The target is a DUF2007 domain-containing protein from the Terrabacteria group.

Target sequence: MARPKTLVAAAEFDDRSQAEEAWALLNDAGIPANVETDPGPLGRRVVSRVFVHRRDLDEAQRVLTPYVTGLG

Starting nanobody, numbered sequentially along the chain: QVKLQESGGGLVQPGESLTLSCAVSVRDFSDYALGWYRQAPGKQREMVASISRNNIRMYLDSVKGRFTVSRDNTKNTVKLQMNSLKPEDTAIYYCNAHRRRGGDASEYWGQGTQVTVSS

Computed backbone of the complex, before any changes:
């Protein structure tokens, strides 16, 4: 999760490279995005997230849906 | 014959937790993306949480930090842990399984399980 209140995670990933692929898809769609990687609670699990502006969340999730729900 | 069976719904108080589970009877479960959708009376069905075959997770903004989706490829189940429940979470919750293969898409829905959060 980004610290600015206007940024929200569009998706969570176990692998940073997957988050970077999602970033590239969002960028191609004209949606500004950032990738952040956190160690997770208690340092047990690394989680990567792609953040977008809250106003863009719905569109970002629509753009990502074919790739994250099994259209691969 | 594919069958999705939800369980774990019920009536709870605000702030309480529920765990929804969905048993998915398919041959190649690990090839499916899975999701939870909900529909309240008079509203359109909305995606609540989804989890891809590669464990990529997406959430509705209003449930982030409160709901967690997970999958168990050994037991052919997808679960939704719902914490800090609110009255606006009241809805029928549906399990969904989705797979695309060679340009064809397969999509299956469960019958739904009622979640009611009352004051």
């Amino acid at each position: 999760m980004a610290r600015p209140k206007t940024l929200v995670a569009a998706a969570e990933f176990d692998d940073r490279s997957q988050a970077e692929e999602a970033w590239a898809l969002l960028n191609d769609a004209g949606i500004p995005a950032n990738v952040e990687t956190d160690p997770g609670p208690l340092g047990r699990r690394v989680v990567s997230r792609v953040f977008v502006h809250r106003r863009d969340l719905d569109e970002a999730q629509r753009v990502l849906t074919p790739y994250v729900t099994g259209l691969g | 014959q594919v069958k999705l069976q939800e369980s774990g719904g019920g009536l709870v108080q605000p702030g309480e937790s529920l765990t929804l589970s969905c048993a998915v009877s398919v041959r190649d479960f690990s090839d499916y993306a899975l999701g939870w959708y909900r529909q309240a009376p008079g509203k359109q069905r909305e995606m609540v949480a989804s989890i891809s075959r590669n464990n990529i997770r997406m959430y509705l903004d209003s449930v982030k930090g409160r709901f967690t989706v997970s999958r168990d490829n050994t037991k052919n189940t997808v679960k939704l842990q719902m914490n800090s429940l609110k009255p606006e979470d009241t809805a029928i919750y549906y399990c969904n399984a989705h797979r695309r293969r060679g340009g064809d898409a397969s999509e299956y829905w469960g019958q739904g399980t009622q979640v009611t959060v009352s004051s």

All structures and binding effects here are computed predictions; none is a laboratory measurement.

## Round 1: position 57

Briefly: R57->I in the binder's CDR2, and predicted binding? Impairs it badly. Binder R57 packs against target E12, shares a backbone hydrogen bond with it, and forms salt bridges to target E12 and D14. The variant has no reliable pose, plausibly because isoleucine offers that acidic pair no charge. The starting design remains the template, our best so far.

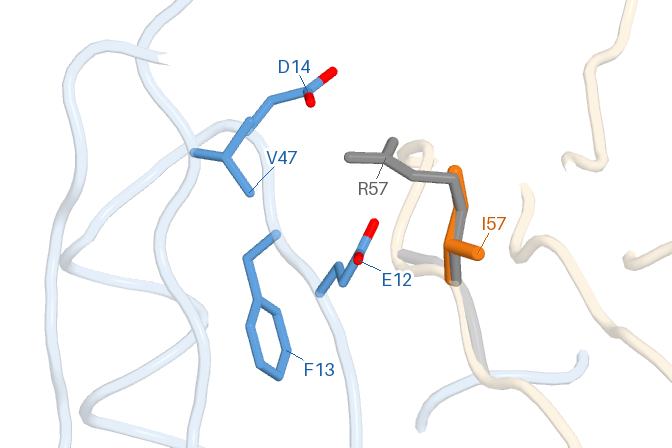
R57->I overlaid on the earlier pose near target E12 and D14, with the old side chain gray, the new one orange and target residues blue. Throughout, dashed lines are the polar contacts of just the one model drawn; a bond that most other predictions lack is treated as absent in the text.

## Round 2: position 55

Does N55->D improve predicted binding? No, it makes it much worse. Binder N55, in CDR2, hydrogen-bonds to target D14. Aspartate loses the amide donor and would set one negative charge beside another, which may be why no convincing complex emerges.

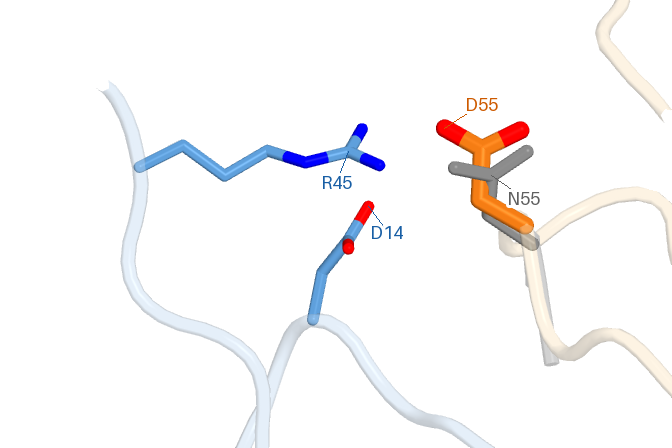
N55->D with target D14 and R45.

## Round 3: positions 53, 54 and 59

What's the predicted effect of R53->K + N54->A + Y59->S on binding? Positive. All three lie in CDR2. Binder R53 has no stable contact, whereas K53 packs against target L71 and G72. Binder N54 grazes target Q18, and A54 grazes both Q18 and L71. Binder S59 keeps the backbone hydrogen bond that Y59 makes to target Q61, so the ring seems dispensable. The new packing may help, but no mutation can take sole credit. All three enter the template.

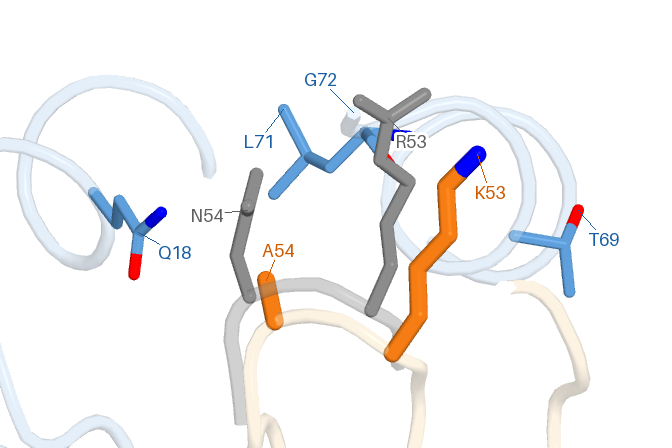
R53->K + N54->A with target Q18, L71 and G72.

## Round 4: positions 33, 56 and 59

Is binding expected to get worse or better with A33->V + I56->Y + S59->G? Much worse, most likely. In the template, CDR1's A33 brushes target T69, CDR2's I56 rests on target F13 and V68, and S59 bonds to target Q61. The variant cannot be placed with confidence. Tyrosine might crowd the hydrophobic patch, or glycine loosen the backbone, but we cannot separate the causes.

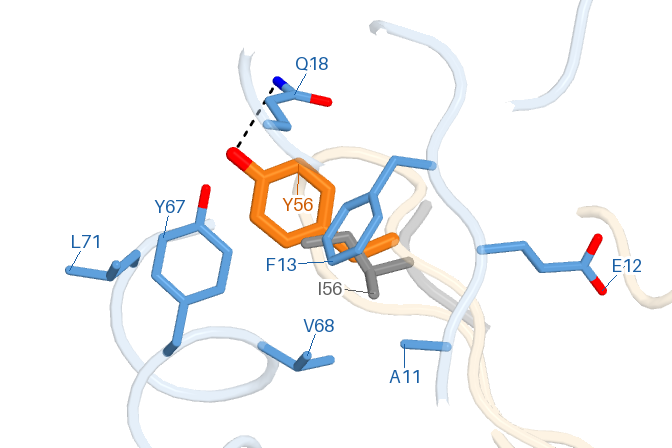
I56->Y with target F13, Q18 and V68.

## Round 5: positions 57, 59 and 98

Is R57->S + S59->T + H98->F predicted to bind more strongly than the template? No, far more weakly, and without a dependable pose. Binder H98, in CDR3, only skims target T69, and S59 binds through its backbone. Losing R57's salt bridges is the obvious suspect, though the other mutations may contribute.

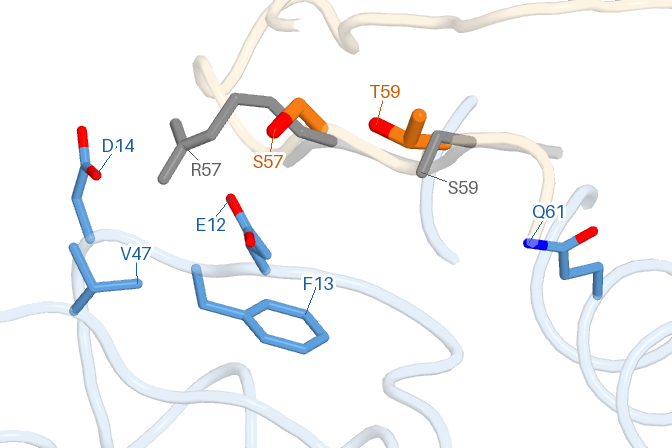
R57->S + S59->T overlaid on the earlier pose near target E12, D14 and Q61.

## Round 6: position 57

In predicted binding, is R57->G an improvement or a regression? A large regression. Glycine could in principle keep the backbone bond to target E12, but it has no side chain for packing or salt bridges. No clear binding mode remains.

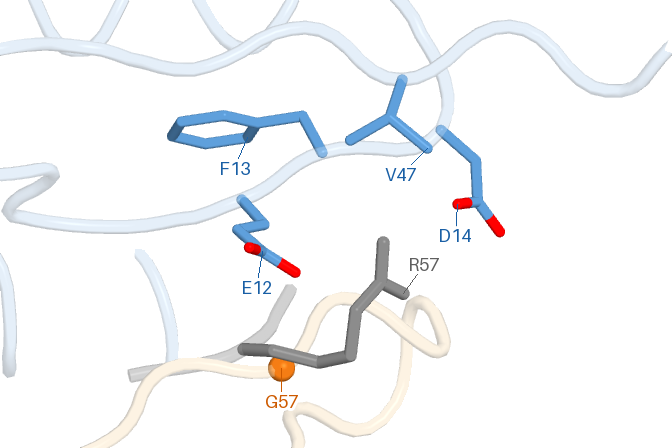
R57->G overlaid on the earlier pose near target E12 and D14.

## Round 7: positions 33, 52 and 57

Briefly: A33->V + S52->R + R57->Y, and modelled binding? Impairs it severely, leaving the pose uncertain. Binder A33 lightly touches target T69, and CDR2's S52 packs on target V68, an unpromising neighbour for a charge. Tyrosine also removes R57's salt bridges, so we cannot judge the other two mutations individually.

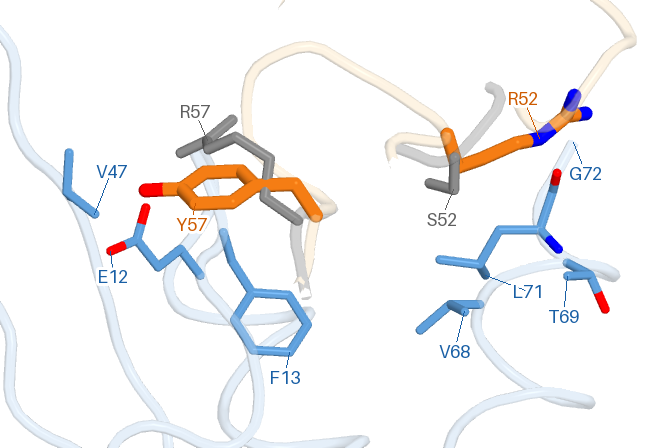
S52->R + R57->Y overlaid on the earlier pose near target E12, V68 and T69.

## Round 8: position 56

Does I56->V improve predicted binding? Yes. Binder V56 packs on target F13 and V68, just as I56 does, so the contacts don't explain the gain. Perhaps a hydrophobic side chain one carbon smaller fits more comfortably. V56 joins the template.

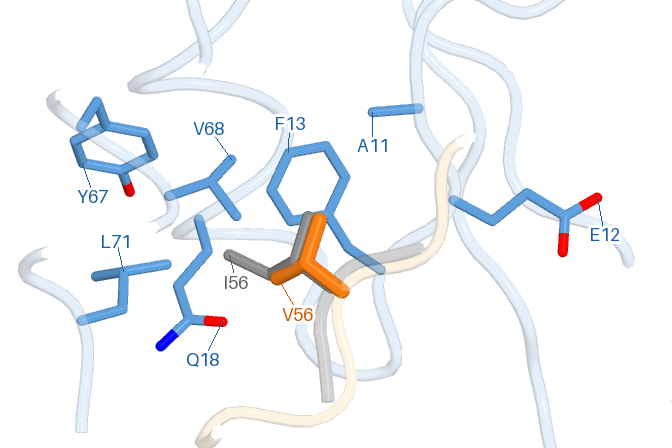
I56->V with target F13 and V68.

## Round 9: positions 56, 57 and 59

What's the computed effect of V56->I + R57->Y + S59->D on binding? Strongly negative, with no credible pose. The variant undoes the last gain at target F13 and V68, removes the charge facing target E12 and D14, and puts an acid at the position that bonds to target Q61. Any of these could contribute.

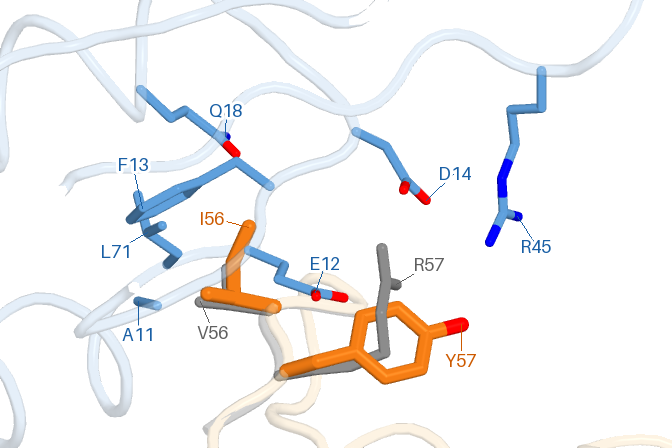
V56->I + R57->Y overlaid on the earlier pose near target E12, F13 and D14.

## Round 10: position 59

Should we expect worse or better binding with S59->I? Much worse, most likely. Binder S59's backbone hydrogen bond to target Q61 gives way to a glancing touch, and binder D61, in the framework, stops packing on target R54. Since both tyrosine and serine support the bond, size alone is an unlikely cause. Isoleucine's branching next to the backbone may shift this stretch of chain.

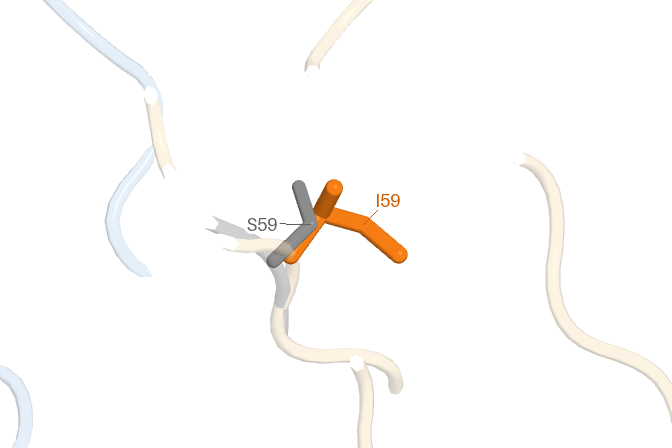
S59->I, with no target residue close enough to be drawn.

## Round 11: position 57

Is R57->H a stronger predicted binder than the template? No, much weaker. Binder H57 keeps the backbone hydrogen bond with target E12, and binder N55 gains packing on target D14. But histidine is shorter and mostly neutral, and the salt bridges and the packing on E12 disappear. The backbone bond apparently cannot make up for them.

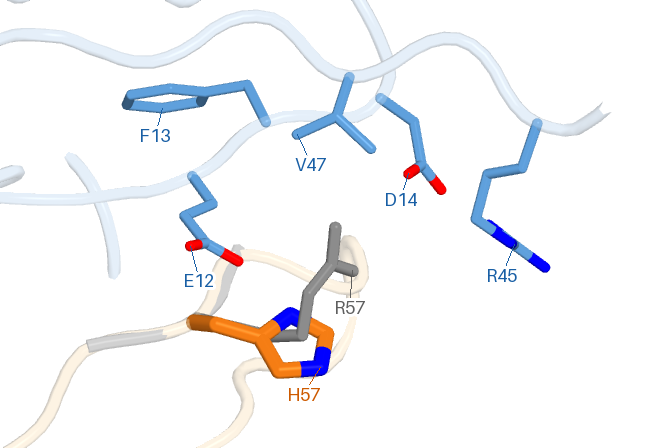
R57->H with target E12, D14 and R45.

## Round 12: position 58

For modelled binding, is M58->I an improvement or a regression? A steep regression, with no settled pose. Binder M58, in CDR2, nestles among target A11, Q61, L64 and V68, bridging a strand and a helix. Isoleucine is hydrophobic too, so the site probably needs methionine's long, flexible, unbranched shape.

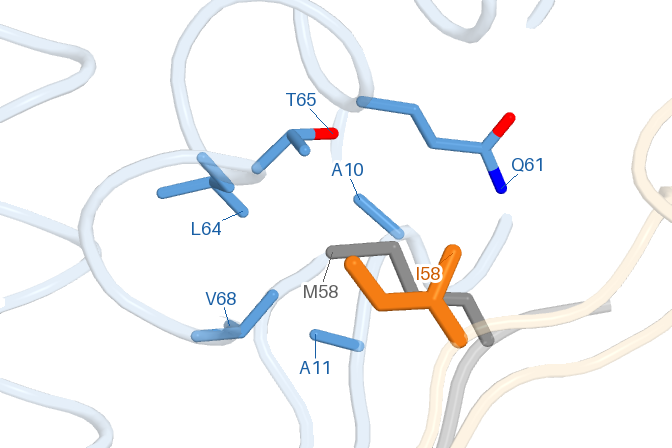
M58->I with target A11, Q61, L64 and V68.

## Round 13: position 57

Briefly: R57->N, and expected binding? Impairs it greatly. Asparagine can donate hydrogen bonds, but it is short and neutral and cannot replace the salt bridges to target E12 and D14. The variant finds no trustworthy placement.

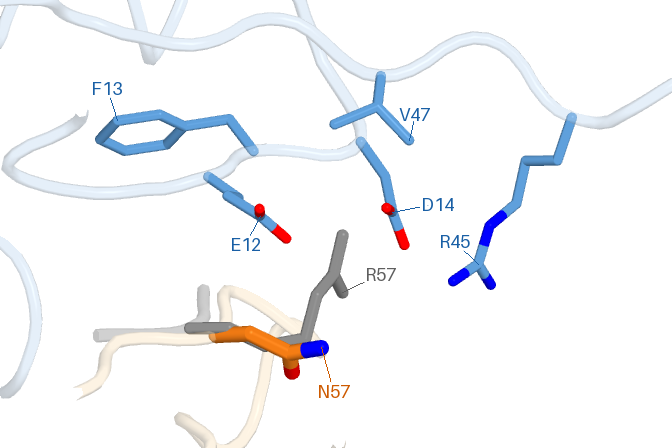
R57->N overlaid on the earlier pose near target E12 and D14.

## Round 14: position 52

Does S52->F improve predicted binding? Yes. In the current template, binder S52 only grazes target V68, whereas F52 packs against it. The ring probably covers hydrophobic helix surface that serine leaves exposed. We carry F52 forward.

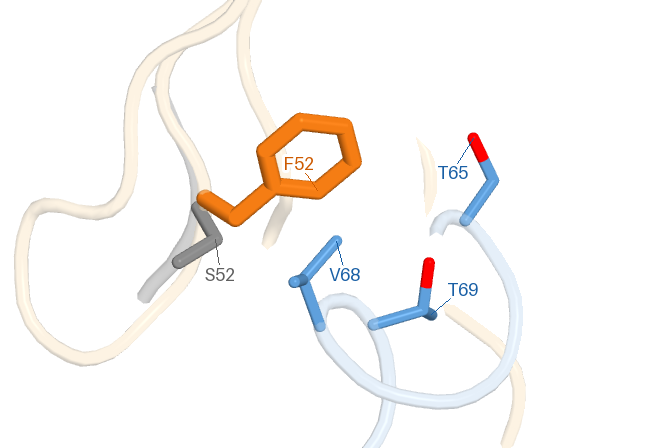
S52->F with target T65, V68 and T69.

## Round 15: position 57

With F52 in place, what's the predicted effect of R57->N on binding? Strongly negative. Binder R57 now lies close to the like charge of target R45 while keeping its salt bridges to target E12 and D14. Asparagine would remove both repulsion and attraction, and again the pose is unresolved, suggesting that the attraction matters more.

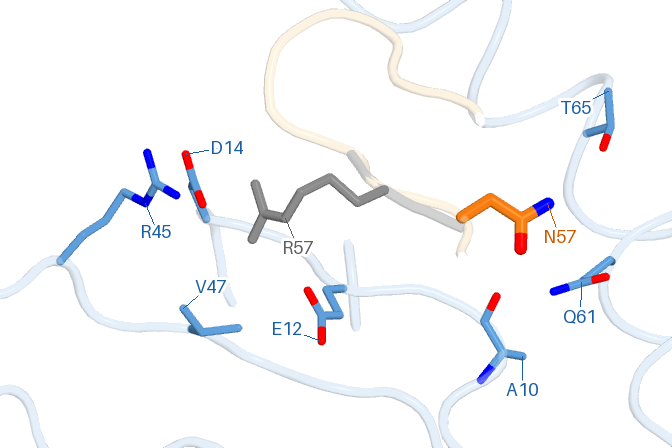
R57->N overlaid on the earlier pose near target E12, D14 and R45.

## Round 16: position 57

Does computed binding get worse or better with R57->K? Much worse, most likely. Lysine keeps the positive charge, yet yields no well-defined complex. Engaging target E12 and D14 together seems to require arginine's reach and its broad guanidinium group, with several hydrogen-bond donors.

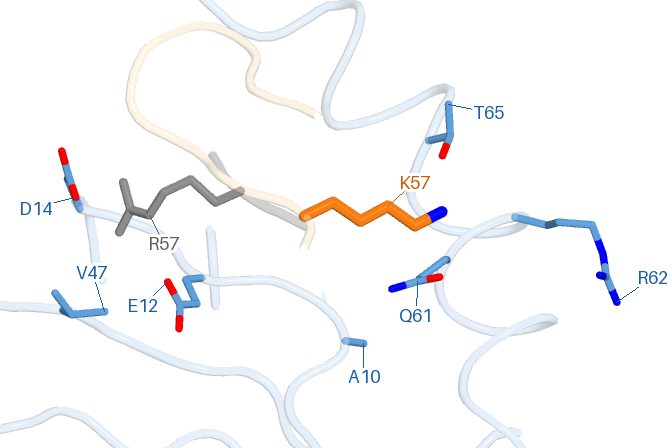
R57->K overlaid on the earlier pose near target E12 and D14.

## Round 17: positions 52, 56 and 57

Is F52->V + V56->R + R57->K expected to bind more strongly than the template? No, far more weakly, with no reliable pose. It shrinks the side chain on target V68, brings a charge to the patch formed by target F13 and V68, and replaces the arginine facing target E12 and D14. R57->K is very damaging alone, so we learn little about the other two.

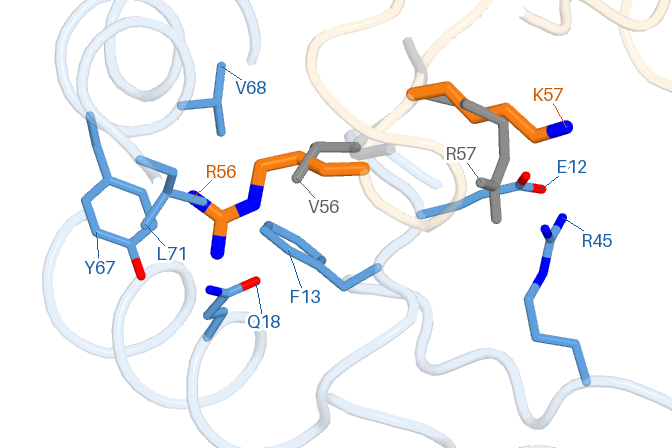
V56->R + R57->K overlaid on the earlier pose near target E12, F13 and V68.

## What the target wants

The best design is the template from round 14, carrying S52->F + R53->K + N54->A + I56->V + Y59->S. It is predicted to bind far better than the start, with a confidently modelled interface.

Final sequence: QVKLQESGGGLVQPGESLTLSCAVSVRDFSDYALGWYRQAPGKQREMVASIFKANVRMSLDSVKGRFTVSRDNTKNTVKLQMNSLKPEDTAIYYCNAHRRRGGDASEYWGQGTQVTVSS

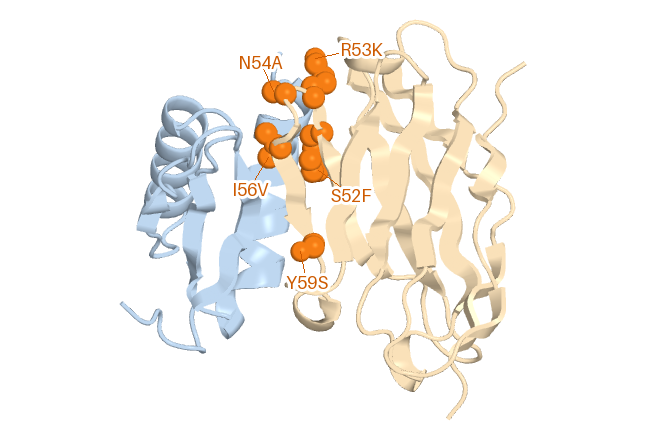
The final complex, with the target pale blue, the binder pale orange and side chains that differ from the start as orange spheres.

The predictions favor an interface carried by CDR2. At the target's acidic E12 and D14, they favor arginine at binder position 57, where every replacement tried fares far worse, and a neutral hydrogen-bond donor, asparagine, at 55.

Around target V68, they favor hydrophobic side chains of particular shapes: phenylalanine at binder 52, valine over isoleucine at 56, and methionine at 58. Binder K53 and A54 pack on target L71, with K53 also hydrogen-bonding to its backbone, though neither is tested alone. Serine at binder 59 preserves the backbone bond to target Q61. In the framework, binder D61 forms a salt bridge with target R54, and binder K64 bonds to the backbone of target A9; neither is varied.

The predictions argue against an acid at binder 55, isoleucine at 58 or 59, and giving up arginine at 57, even for lysine.